# Tuning a minibinder against acetolactate synthase 2 small subunit

The target is acetolactate synthase 2 small subunit.

Target sequence: MKTKQYNFMIKAYYRLGVLERMLRVIRHRGGYIHQMQMAESGAETLELSLTLSTERPPELLQAQLNKLVDVITTEIAPK

Starting binder: GKIITLPFNVTEIAEIELRKGDEIVMRAPAEEGEESEDALARFLTSVMDDPDIEPGEYELKITDEDGEETTTTLTISDN

Every structure and every effect on binding described here is computed, not measured.

## 1. M48->L

For M48->L, predicted binding is lower than for the starting design, our first template (the best design so far, on which each candidate is built). M48 sits in the binder's first helix and rests against target Y14, M38, A39 and E40. With leucine, the binder has no reliable placement, perhaps because a shorter, branched side chain fits this patch less well.

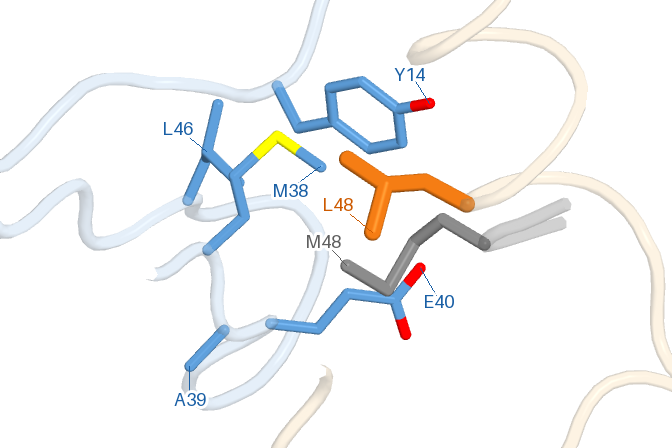
M48->L beside target Y14, M38, A39, E40 and L46, with the old side chain gray, the new one orange and target residues blue. Throughout, dashed lines are the polar contacts of just the one model drawn; only those that persist from model to model count as bonds in the text.

## 2. M48->Y

The M48->Y substitution reduces predicted affinity for the target. A rigid ring with a polar hydroxyl replaces the flexible methionine that lies against target Y14 and M38. That may be hard to accommodate, but the modelled complex is too uncertain to show how.

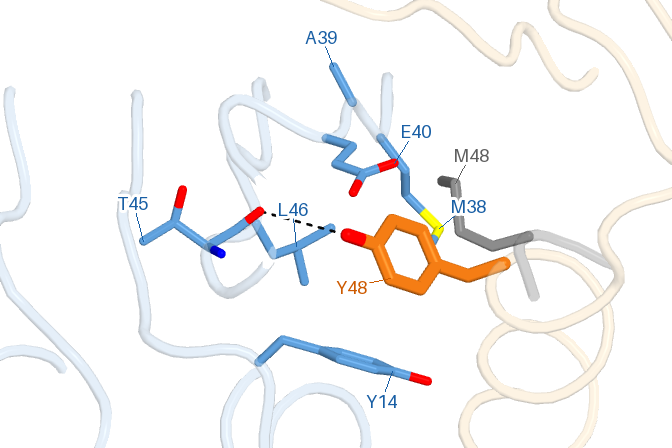
M48->Y with target Y14, M38, A39, E40, T45 and L46.

## 3. A41->R

The A41->R candidate is predicted to underperform the template by a wide margin. In the binder's helix, A41 tucks its methyl group against target L19 and E20. Arginine yields no dependable pose, which suggests there is too little room for a long, charged side chain, even with a glutamate nearby.

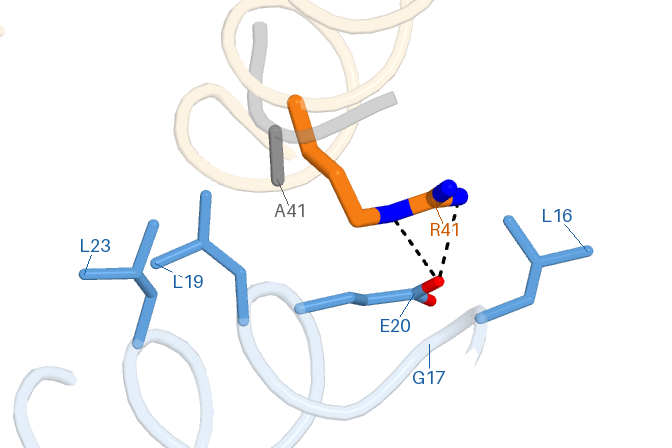
A41->R among target L16, G17, L19, E20 and L23.

## 4. D49->V

D49->V leaves the binder's modelled hold on the target looser. Binder D49, in the same helix, touches target Y14 and hydrogen-bonds to it, but also lies near the like charge of target E40. Valine removes both the charge and the side chain's ability to hydrogen-bond. The resulting pose is uncertain, but the bond may be worth more than the repulsion costs.

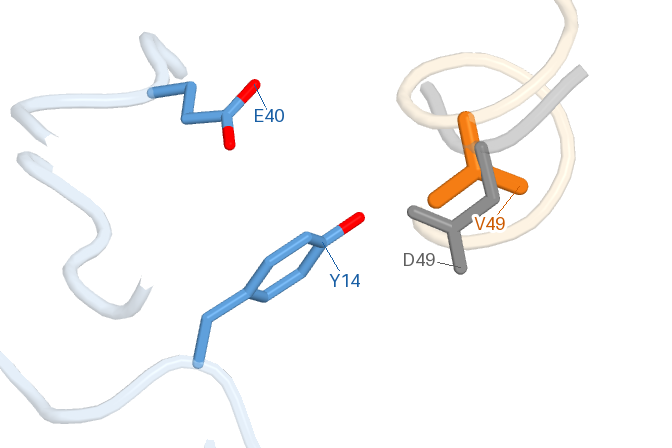
D49->V next to target Y14 and E40.

## 5. L6->E

Carrying L6->E, the binder is greatly impaired in predicted binding. L6 belongs to the binder's first strand and pairs with target M36 through a backbone hydrogen bond. Glutamate could make that bond too, yet no convincing complex emerges. A likely reason is that a charge is costly beside the greasy side chain of M36.

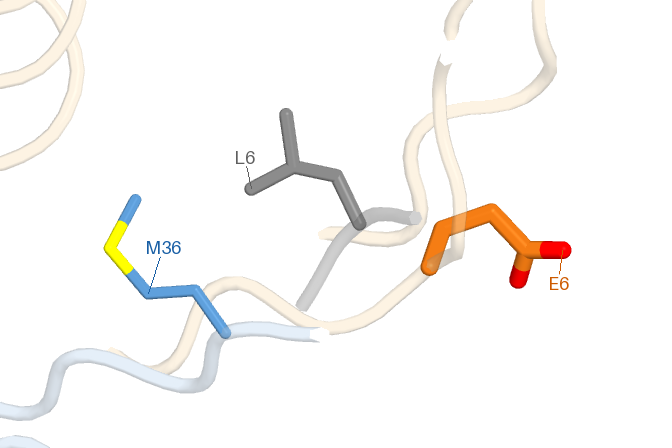
L6->E near target M36, with the variant laid onto the earlier design's pose.

## 6. D49->P

For D49->P, computed binding is lower. Proline cannot reproduce the aspartate's hydrogen bond to target Y14, and it lacks the backbone NH that helices normally use. Either could matter, and with the binder's placement in doubt, the two cannot be separated. The starting design remains the template.

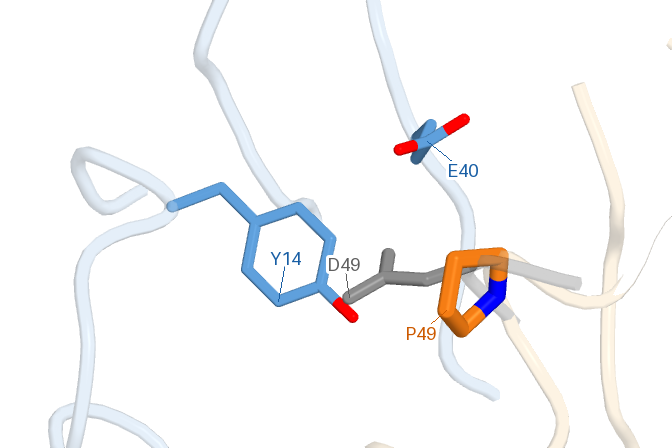
D49->P next to target Y14 and E40.

## 7. D38->G

The D38->G substitution enhances predicted affinity, and this candidate becomes the template. From the binder's helix, D38 forms a salt bridge with target R24 while pressing against target E20. Glycine gives up the bridge and only grazes E20. Binder F8 also loses contact with target M36, and binder M48 with target A39.

These losses do not explain a gain. One possibility is that removing a negative charge from beside E20 more than repays the missing salt bridge.

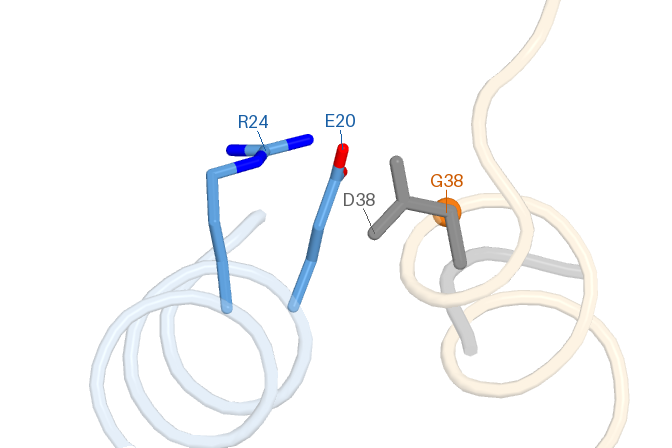
D38->G with target E20 and R24.

## 8. M48->F

The M48->F candidate roughly matches the template in predicted binding and is not carried forward. Methionine now touches only target Y14 and M38, whereas phenylalanine also reaches target A39, E40 and L46. The patch seems able to take a nonpolar ring, but the wider footprint brings no clear benefit.

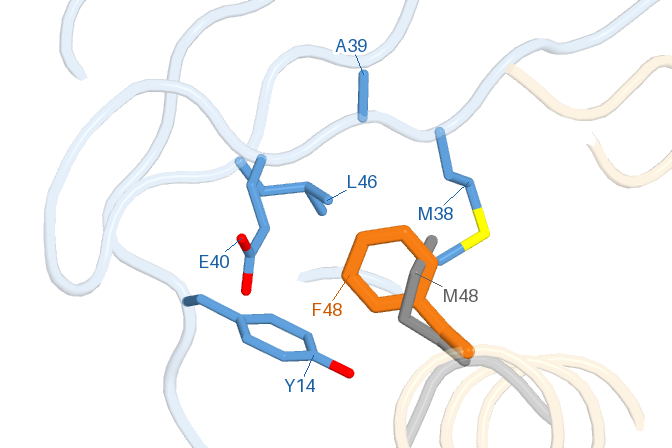
M48->F against target Y14, M38, A39, E40 and L46.

## 9. K2->S

K2->S leaves the predicted grip on the target much looser. In the template, K2 of the binder's first strand makes a backbone hydrogen bond with target M38. Serine keeps no lasting contact, although binder L44 gains one with target L19, and binder M48 with target E40. Since serine has the same backbone, the effect may be indirect, through how the end of the strand is positioned.

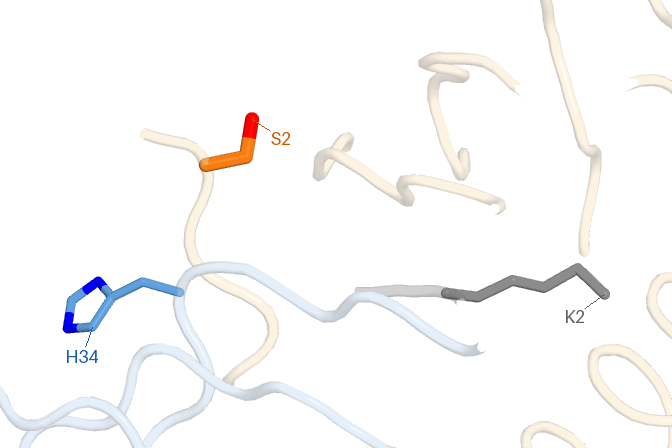
K2->S with target H34, the old binder laid onto the new pose.

## 10. M48->L

Carrying M48->L, this time alongside G38, the binder is expected to bind less well than the template. Leucine meets target Y14 and M38 just as methionine does, so the contacts do not account for the drop. Methionine's flexibility may allow a closer fit to the same partners.

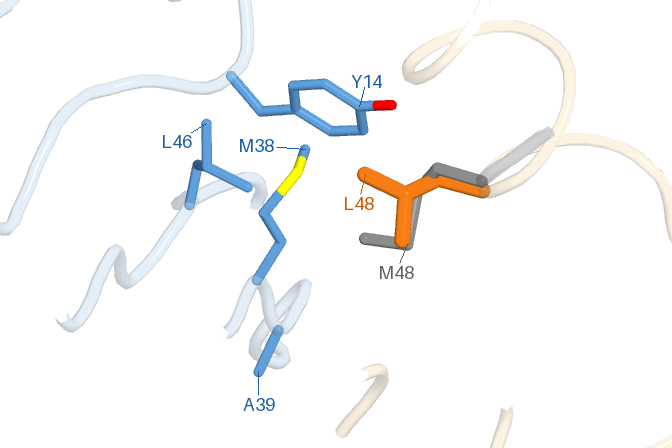
M48->L with target Y14, M38, A39 and L46.

## 11. M48->E

For M48->E, predicted binding is far lower. Methionine's packing against target Y14 and M38 gives way to a complex with no trustworthy arrangement. Glutamate is similar in length, so charge is the likelier problem: it would bring a carboxylate to a largely nonpolar patch bordered by target E40.

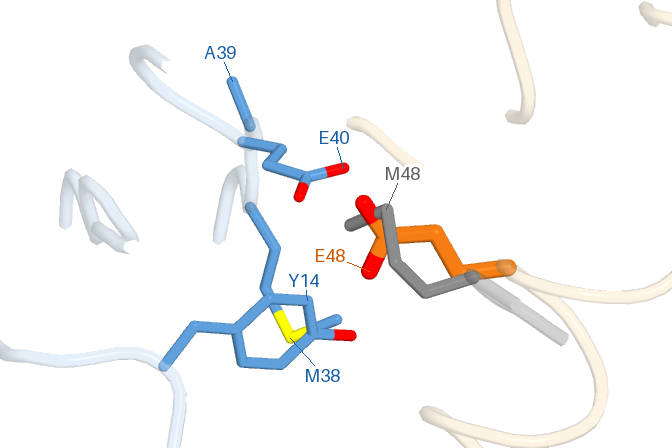
M48->E beside target Y14, M38, A39 and E40.

## 12. E37->I

The E37->I substitution greatly enhances predicted affinity and joins G38 in the template. E37, in the binder's helix, lies against target L23, R24 and R27 and forms a salt bridge with R27. Isoleucine drops the bridge but keeps L23 and R24. Elsewhere, binder F8 regains target M36, and binder M48 regains target A39.

Leucine and the hydrocarbon stem of an arginine both offer nonpolar surface, which plausibly suits isoleucine better than a charged side chain.

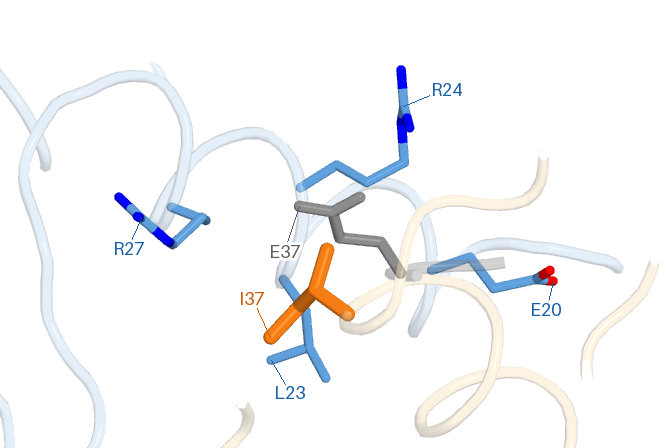
E37->I among target E20, L23, R24 and R27.

## 13. M48->F

With I37 in place, the M48->F candidate is predicted to underperform the template. The ring adds target E40 and L46 to methionine's partners Y14, M38 and A39, but binder L44 loses its contact with target M38. The bulkier residue may gain its reach at a neighbor's expense. A substitution that is neutral on one template can be costly on another.

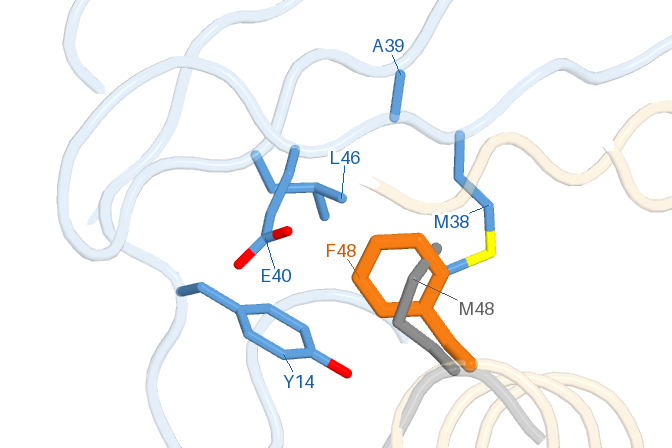
M48->F with target Y14, M38, A39, E40 and L46.

## 14. A41->S

A41->S leaves the computed hold on the target looser. Serine touches target L19 and E20 as alanine does, and binder I37 even picks up target R27, so no lost contact explains the result. Taken with the arginine candidate, it suggests that this position prefers something both small and nonpolar.

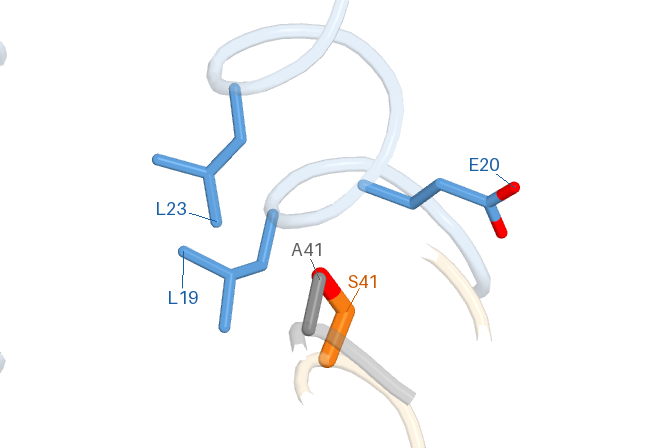
A41->S facing target L19, E20 and L23.

## 15. L6->M

Carrying L6->M, the binder is essentially unchanged in predicted binding, and the template keeps leucine. Both residues make the backbone hydrogen bond with target M36 and nestle against it. Given the glutamate result, hydrophobic character seems to matter more here than exact shape.

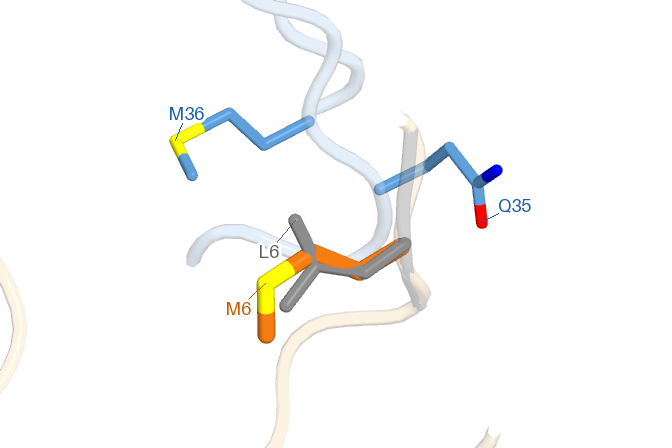
L6->M alongside target Q35 and M36.

## 16. I4->L

For I4->L, modelled binding holds about steady, so isoleucine stays. In the binder's first strand, either isomer leans on target M38 and shares a backbone hydrogen bond with it. Moving the side chain's branch point appears to make little difference.

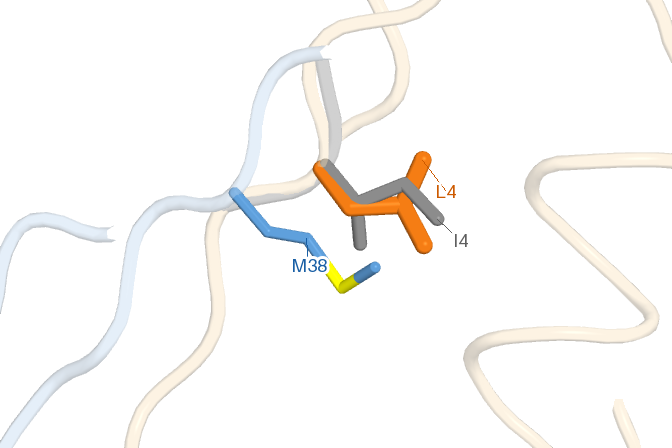
I4->L against target M38.

## 17. D49->Q

The D49->Q substitution sharply reduces predicted affinity. Aspartate contacts and hydrogen-bonds to target Y14, while glutamine only brushes target Y14 and E40. A new contact between binder M48 and target E40 does not compensate. Glutamine can form hydrogen bonds, so this result, together with valine and proline, suggests a need for aspartate's particular reach or charge.

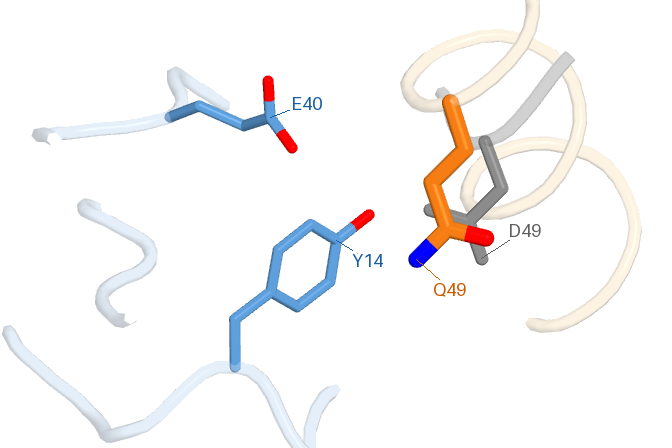
D49->Q near target Y14 and E40.

## 18. T73->P

The T73->P candidate is predicted to outperform the template and replaces it. Position 73 lies in the binder's fifth strand, where neither threonine nor proline makes a persistent contact with the target. Proline restricts the backbone and might influence the binder's own fold, but the contacts offer no explanation.

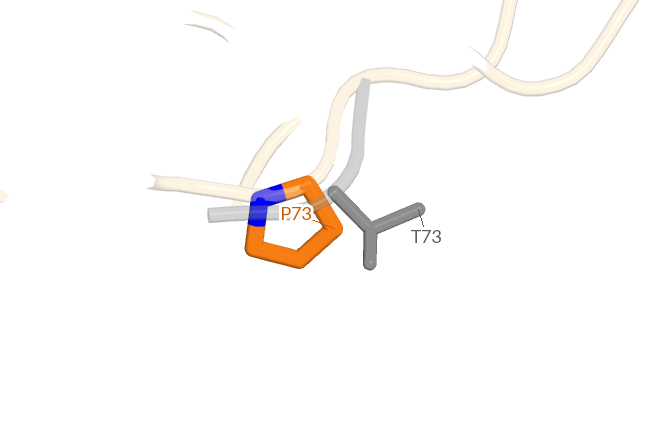
T73->P, with no target residue close enough to be drawn.

## The final design

The best design combines E37->I, D38->G and T73->P, and its predicted binding is far better than that of the starting binder.

Final binder: GKIITLPFNVTEIAEIELRKGDEIVMRAPAEEGEESIGALARFLTSVMDDPDIEPGEYELKITDEDGEETTTPLTISDN

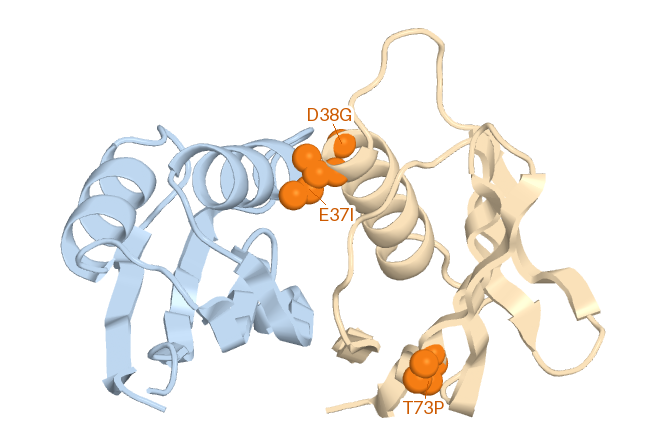
The whole final complex, with the target pale blue, the binder pale orange and the side chains that differ from the start as orange spheres.

## What this target wants from a binder

The predictions favor a strand that pairs with the target's own. Binder I4, L6 and the nearby loop residue F8 make backbone hydrogen bonds to target M38, M36 and H34, respectively. Hydrophobic side chains suit this stretch: isoleucine or leucine at 4, and leucine or methionine at 6. F8, never varied, also spreads across target L23 and I33 through M36. Lysine is preferred to serine at binder position 2, despite having no steady contact in the final complex.

Along the binder's helix, the predictions favor isoleucine at 37 against target L23, R24 and R27, glycine over aspartate at 38, and a small, nonpolar alanine at 41 facing target L19 and E20. Around target Y14, they favor flexible methionine at 48 and hydrogen-bonding aspartate at 49. Away from the interface, proline is preferred to threonine at 73.

They argue against glutamate at binder positions 6 and 48, larger or polar residues at 41, and giving up the aspartate at 49. Extra contacts and salt bridges deserve caution as goals, since both interface substitutions that improve predicted binding remove a salt bridge.